A minibinder against a Paenibacillus SDR family oxidoreductase

The surface covered by the binder on this SDR family oxidoreductase from Paenibacillus centred on an exposed β-strand. Helices flanked it with largely nonpolar patches, and arginines lay along the rim. The binder was a miniprotein of 73 residues. Every structure and outcome described here was computed, not measured.

Target sequence: MTRRGGSRSFKEVAVRFPVSVRGRDRYRHINNFYYDLSKNALVRMACGLSKELAADGIAVIPLSPGWMRTELVLDAFHTDEAHWQEVEELKATESTRYIGRAVCALAADPKIMERSGVPQQVGRLAEQYGFTDIDGRVMPPFLISE

Starting binder sequence: QFFVNIVIKRKEVFKFSPEFEELVEEAFEDLFNDDGDVVSKVFTDKDDDGTPITLRLEMDSDGDVFIFVDIED

Here is the predicted structure of the unmutated complex.
């Protein structure tokens, strides 16, 4: 509200957060379906927005994190920030700060427009830009085995 | 796997200060660990010329996350 008049070039962005975090079994299949549909819609929106905004020099980048180690994930594995590394499965997780580092790197990239409308993965950007997670690892993107 | 759409408008290359990068990281950490209602965080900083830089993170009631990185002209 208070910044309506203060931002001359202000633009809005849409990001989809997974709805499956609600956790009800009866709705899990429905939530997974809407989650998949919403994810595809988000990518299509970014592609369309990137084309409309390219003349203004605005980049619209669909960005995908890997498996983030949230408090809910820690609780689900009965561990905490001090002991999560003892859980073998959680060694594949990344912090919730890692995606923030990707955003900072994107903001500094003089070639950011080459990525506009193109899905990006946090772990791939880490390799390309040279940033690490908070523990010094370069976490690769989460890939489904082929 | 899900996507966050990042919208960045800038006239020139810039880097966030280390202090601002920390705020961005904290905002994402908070965003993904909050449970419930609309979440909104707004941060401001300035570039070398004193031009305001605004980062705004919002999550609405549907769970959609909005991220704005804007530099005033």

At the start, the binder's first strand paired with target A59, I61 and L63 through backbone hydrogen bonds. Its helix laid V24, F28 and F32 across target M68, T96, I99, G100, V103 and C104, while its E22, E25 and E29 formed salt bridges with target R97. This was the first working design, the reference that was edited until something bettered it.

The first design changed E to D at position 26, S to P at 61 and F to Y at 68. It was predicted to associate about as readily as the start. Binder D26 formed a salt bridge with target R97, and the tyrosine kept the ring contact with target F10 while reaching A14. Position 61 made no lasting contact. The added contacts brought no clear benefit, and the edits were dropped.

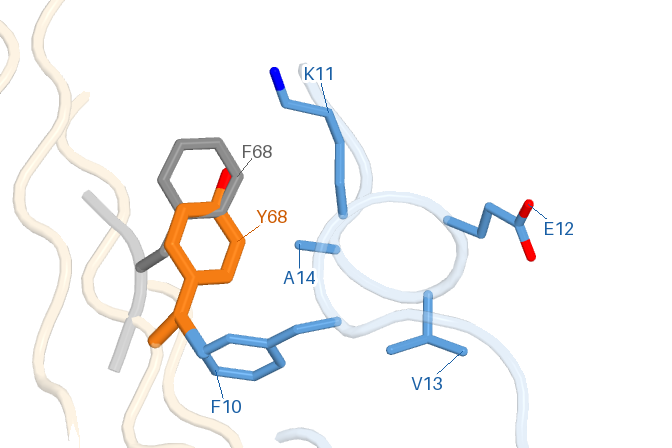
F to Y at position 68, with the old side chain gray, the new one orange and target residues, including F10 and A14, blue. In every panel, a dashed line is a polar contact in that particular model; only those that persist from model to model count as bonds in the text.

The second design changed N to V at position 5 and S to P at 61. Predicted affinity turned out higher. The asparagine had only grazed the target, whereas the valine packed against target L63 and made a backbone hydrogen bond with I61. The pose shifted, and binder F3 paired with the backbone of target L63. Valine's preference for β-strands may have helped, although the proline, still without a steady contact, could have stiffened its loop. Both edits entered the working design.

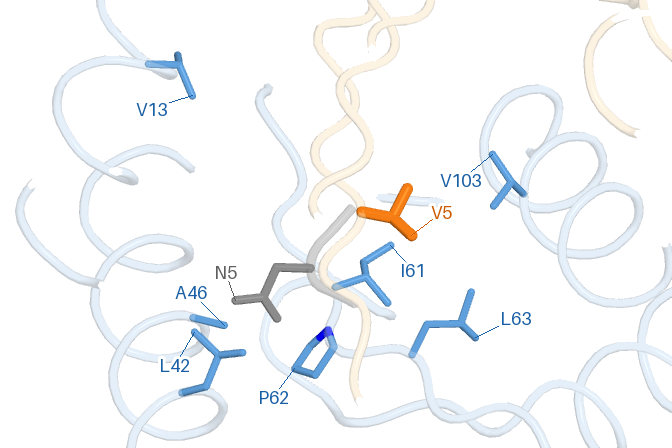
N to V at position 5, with target I61, P62 and L63.

The next design changed F to V at position 3, E to R at 25 and E to D at 29. The predicted change in binding was a large decrease. Binder F3 had rested on target L63, P65, M68 and I99, and E25 had bridged target R97 and R101. Lost nonpolar bulk and charge repulsion were plausible causes, but no reliable pose emerged to test either. The edits were discarded.

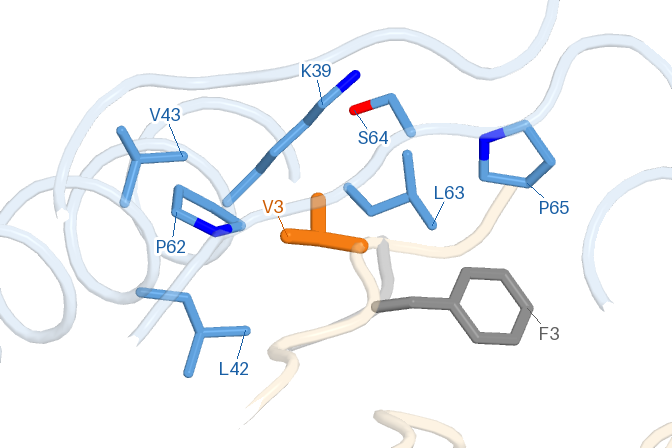
F to V at position 3, with target L63, S64 and P65.

With F to N at position 3 and F to Y at 68, the binder was predicted to grip the target less well. The asparagine lay against target L42, giving up the phenylalanine's contacts, and backbone pairing with target L63 passed to binder V4. The tyrosine kept target F10 and A14 but lost V13. This pose may have depended on the ring at position 3, though the edits were not separated. Neither was kept.

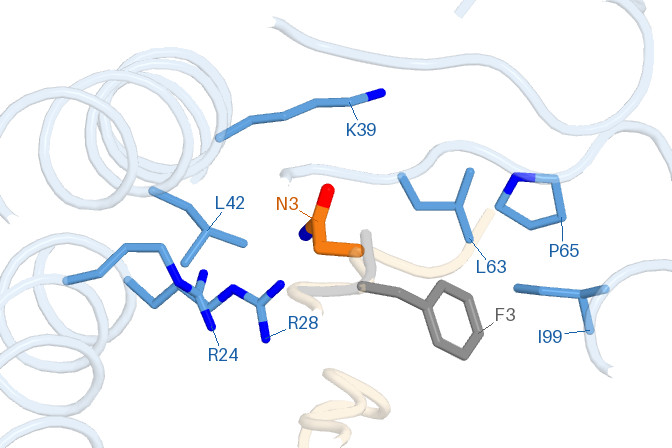
F to N at position 3, with target L42, L63, P65 and I99.

Another design changed F to H at position 14, E to R at 29 and E to D at 72. Computed target engagement was comparable to that of the working design, which stayed in place. The histidine only brushed target A108, where phenylalanine had packed, and position 72 remained peripheral. The arginine replaced a salt bridge to target R97 with a like charge, suggesting that this bridge was dispensable.

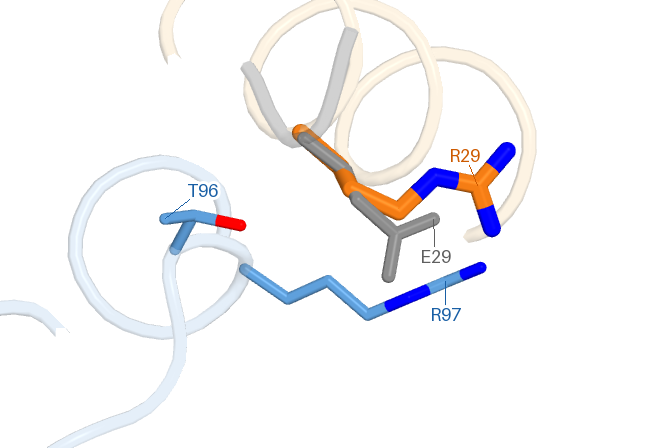
E to R at position 29, with target T96 and R97.

Changing Q to W at position 1, F to W at 16 and D to E at 62 weakened the modelled interface. Binder W1 gained contacts with target Y35 and M68, binder W16 added a hydrogen bond to the backbone of target C104, and position 62 kept its salt bridge to target R28. However, binder V4, V7 and V24 lost packing contacts, so the larger rings may have disturbed the fit elsewhere. The edits were dropped.

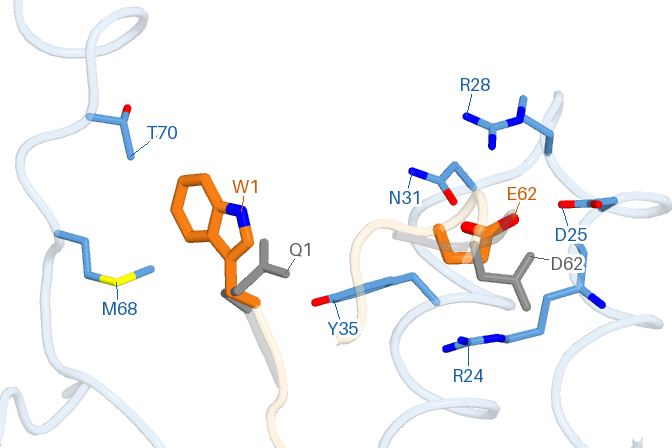
D to E at position 62 and Q to W at 1, with target R24, R28, Y35 and M68.

The seventh design changed E to M at position 22, E to I at 26 and F to V at 66. It was predicted to associate less readily and was set aside. Position 22 lost its salt bridge to target R97, and position 26 its glancing contact. The valine did not replace the ring's packing against target F17, V21 and L42, and the pose shifted. Lost charge pairing, lost nonpolar cover or both could have been responsible.

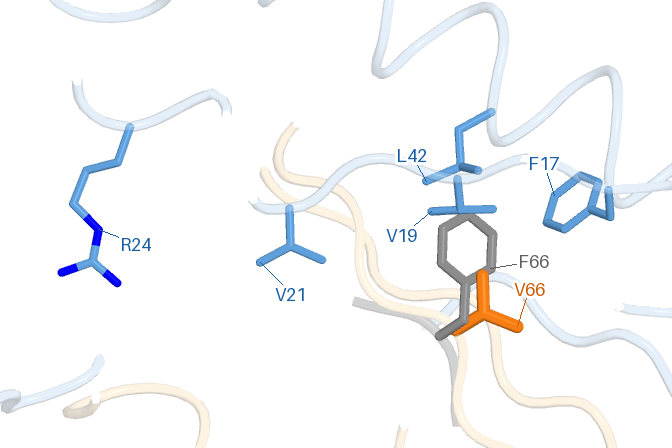
F to V at position 66, with target F17, V19, V21 and L42.

After D to A at position 62, D to Q at 64 and E to K at 72, predicted affinity was essentially unchanged. Salt bridges to target R28 and R24 disappeared, as did an unfavorable approach to target D25, and the lysine found no steady partner. These effects may have cancelled, or the charges may have mattered little. The working design stood.

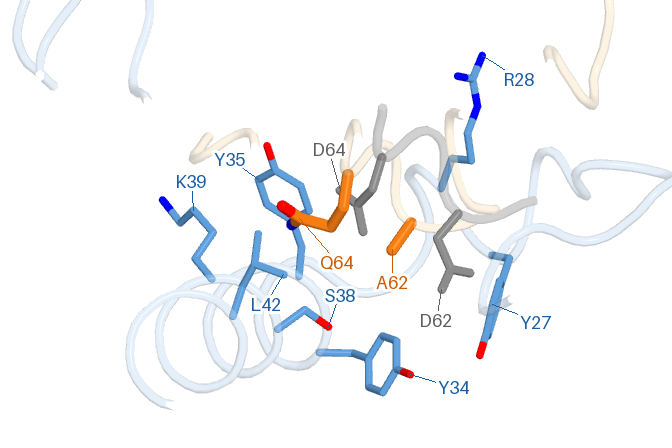
D to A at position 62 and D to Q at 64, with target R28, Y34, Y35 and L42.

The ninth design changed F to Y at both positions 14 and 28. Predicted binding fell sharply, and neither edit was kept. The ring at 14 moved from target A108 to P110, while that at 28 still lay on target I99, G100 and V103 in a shifted pose. Burying a hydroxyl without a partner is costly and might have hurt on this nonpolar patch, but the contacts alone did not explain so large a loss.

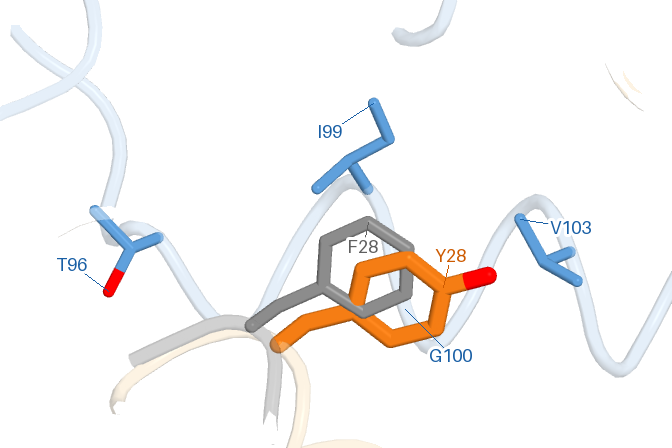
F to Y at position 28, with target I99, G100 and V103.

With I to V at position 6, D to N at 64 and I to V at 67, the binder was predicted to grip the target better. Binder I6 had lain against target F17. The valine instead paired with the backbone of target I61 and packed against L63 and V103, as the isoleucine had at the start. Position 64 lost its salt bridge to target R24, position 67 still only grazed target V103, and binder F3 moved onto target K39 and L42. The strand seemed to have settled more favorably, though no single edit could be credited. All three joined the working design.

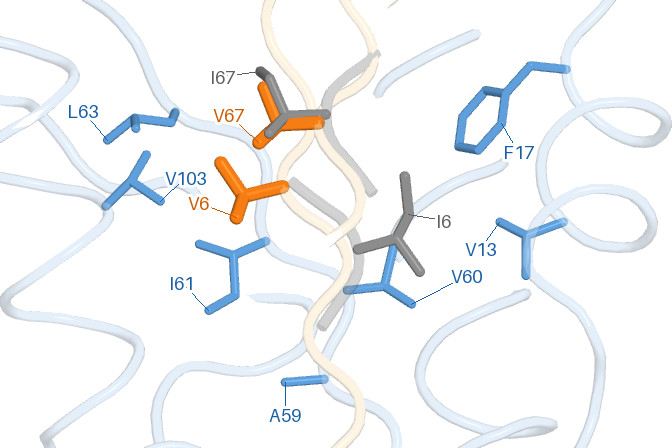
I to V at positions 6 and 67, with target F17, I61, L63 and V103.

The next design changed E to Y at position 21, P to R at 61 and D to K at 70. Computed engagement was reduced, and the edits were dropped. Positions 21 and 70 kept their respective contacts with target C104 and F10. The proline had rested against target R22, which the arginine hardly reached. Like charges or a looser loop may have contributed, and binder V5 and V7 also lost packing as the pose shifted.

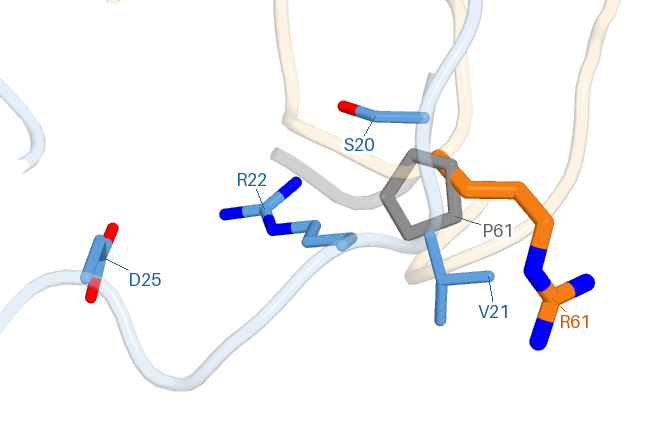
P to R at position 61, with target S20, V21 and R22.

Changing F to N at position 3 and G to D at 63 left the modelled interface about as strong as before. The asparagine kept target K39 and L42 and exchanged V43 for Y35, while position 63 stayed out of contact. The ring at position 3 appeared dispensable now that it no longer lay on target L63, P65 and I99. The working design was unchanged.

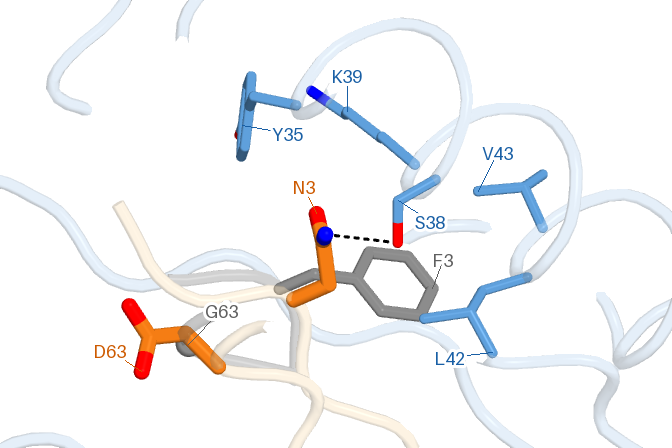
F to N at position 3 and G to D at 63, with target Y35, K39 and L42.

A related design combined F to N at position 3 with K to R at 9. It was predicted to associate about as readily as the working design and was not adopted. The asparagine again met target Y35, K39 and L42. The arginine kept the lysine's packing against target I58 but lost its hydrogen bond to S7, apparently at little cost.

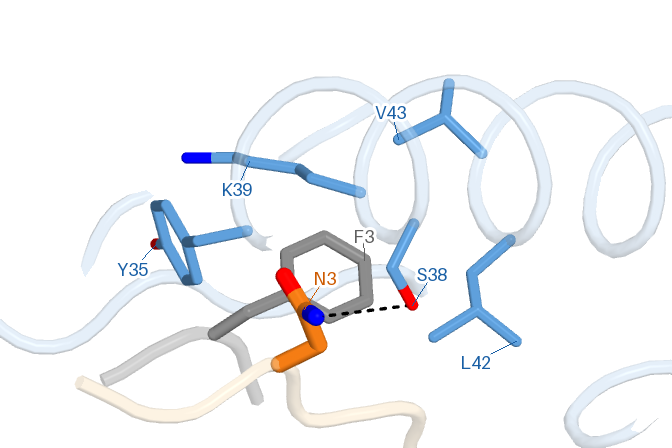
F to N at position 3, with target Y35, K39, L42 and V43.

Following V to D at position 7 and F to W at 68, predicted affinity turned out far lower. Position 7 moved from target V13 to I58, and the tryptophan lost the phenylalanine's hold on target F10, V13 and A14. Binder V4, V5 and V6 also lost packing. Aspartate is charged and a poor strand former, and tryptophan may have been too large, so either could have unseated the sheet. Both were discarded.

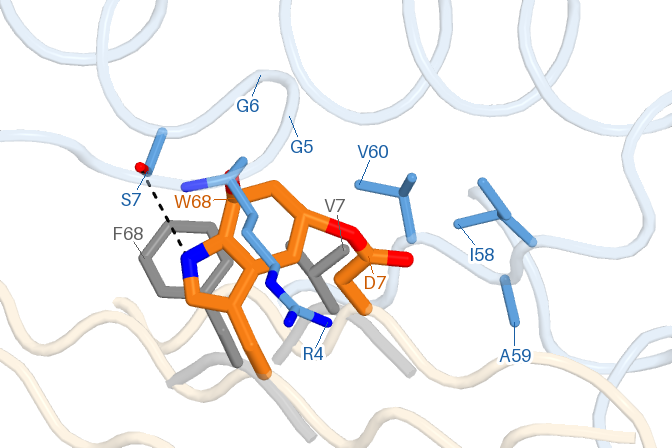
F to W at position 68 and V to D at 7, with target S7, I58, A59 and V60.

The fifteenth design changed F to N at position 3, V to I at 7 and G to D at 63. No appreciable change in binding was predicted, and the working design stood. The asparagine retained target K39 and L42, and position 63 remained unengaged. In a shifted pose, position 7 exchanged target V13 for V60, suggesting that another branched nonpolar residue could serve there.

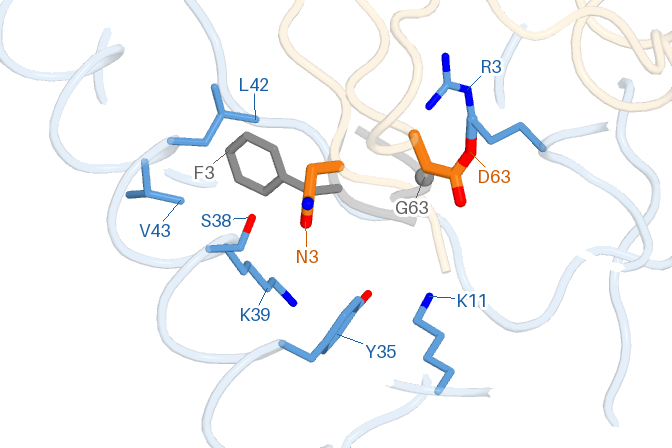
F to N at position 3 and G to D at 63, with target K39, L42 and V43.

With F to Y at position 32, V to I at 38 and D to W at 62, the binder was expected to grip less well. The tyrosine kept target M68 and T96, position 38 stayed clear of the interface, and position 62 left target R22 for I30 and Y34. Binder V5 and V7 lost packing. The added hydroxyl or the bulkier loop might have been responsible, and none of the edits was kept.

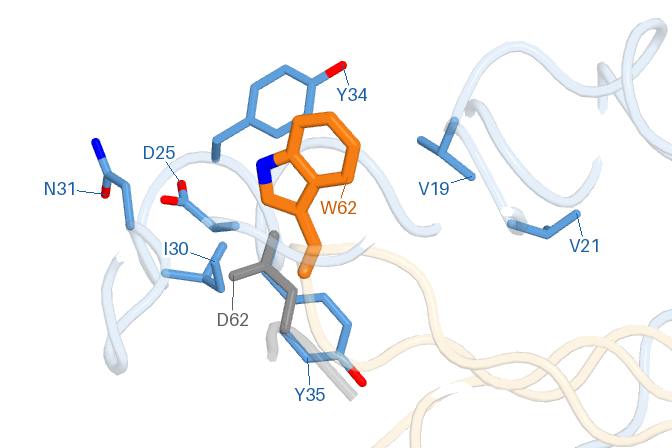
D to W at position 62, with target D25, I30 and Y34.

Another design changed E to I at position 25 and F to E at 66. Computed engagement was greatly reduced, and the edits were dropped. The isoleucine still lay against target R97 and R101 but could not form salt bridges, and the new glutamate lost the ring's contact with target F17. The edits probably mismatched a charged patch and a nonpolar one, though their shares in the loss were unknown.

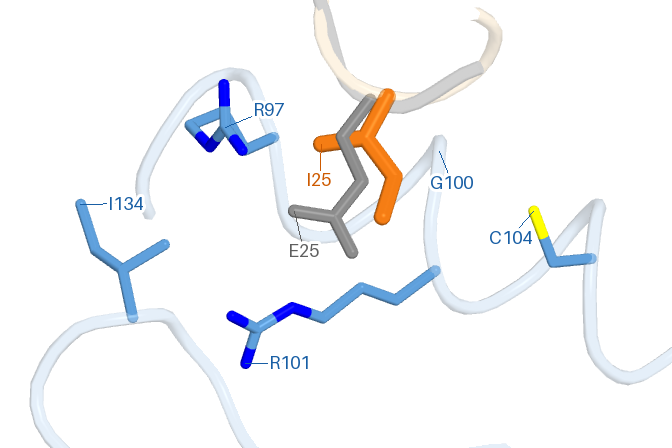
E to I at position 25, with target R97, G100 and R101.

Changing K to R at position 9, E to Q at 25 and R to K at 56 left the strength of the modelled interface about the same. The glutamine gave up the salt bridges but hydrogen-bonded to target R101, suggesting that a neutral polar partner could suffice. Binder R9 traded a hydrogen bond with target S7 for one with the backbone of target R8, and position 56 lost a faint contact with target K11. The edits were not adopted.

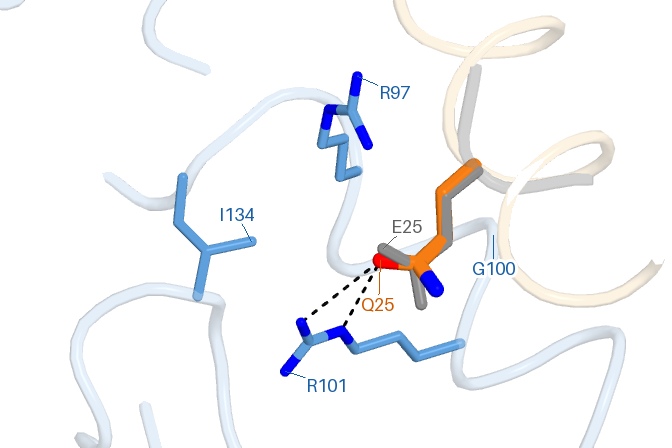
E to Q at position 25, with target R97, G100 and R101.

The best design overall was the tenth, carrying N to V at position 5, I to V at 6, S to P at 61, D to N at 64 and I to V at 67. It was predicted to bind far better than the start, with a confidently modelled interface.

Final binder sequence: QFFVVVVIKRKEVFKFSPEFEELVEEAFEDLFNDDGDVVSKVFTDKDDDGTPITLRLEMDPDGNVFVFVDIED

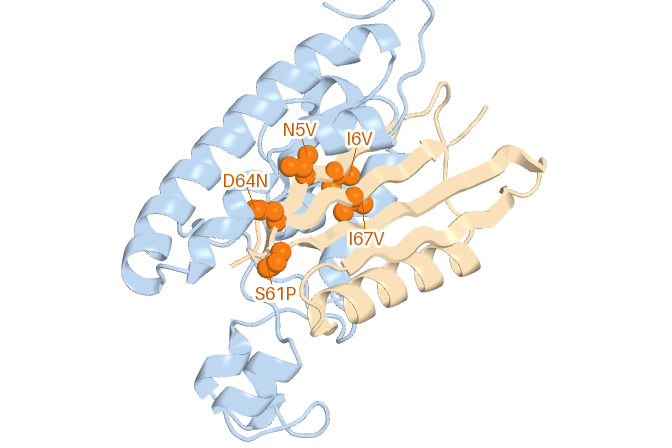
The final complex, with the target pale blue, the binder pale orange and side chains that differ from the start as orange spheres.

For this target, the predictions favored a strand of β-branched nonpolar residues at binder positions 4 to 8, with V4, V6 and I8 pairing with the backbone of target L63, I61 and A59. Around it, they favored phenylalanines: binder F28 over target I99, G100 and V103, F32 on target M68 and T96, F16 on target C104 and A107, F66 on target F17, and F68 on target F10, V13 and A14. Glutamate or glutamine at binder position 25 suited target R97 and R101, and proline at 61 lay comfortably against target R22. Binder positions 9 and 29 tolerated change, as did position 3 in the final pose.

The predictions disfavored designs that put charge at binder positions 7 or 66, shrank the side chain at 66, placed arginine or isoleucine at 25, added hydroxyls at 28 or 32, or introduced tryptophan at the interface. Each of those edits came with others, so the cautions applied most firmly to the combinations tried.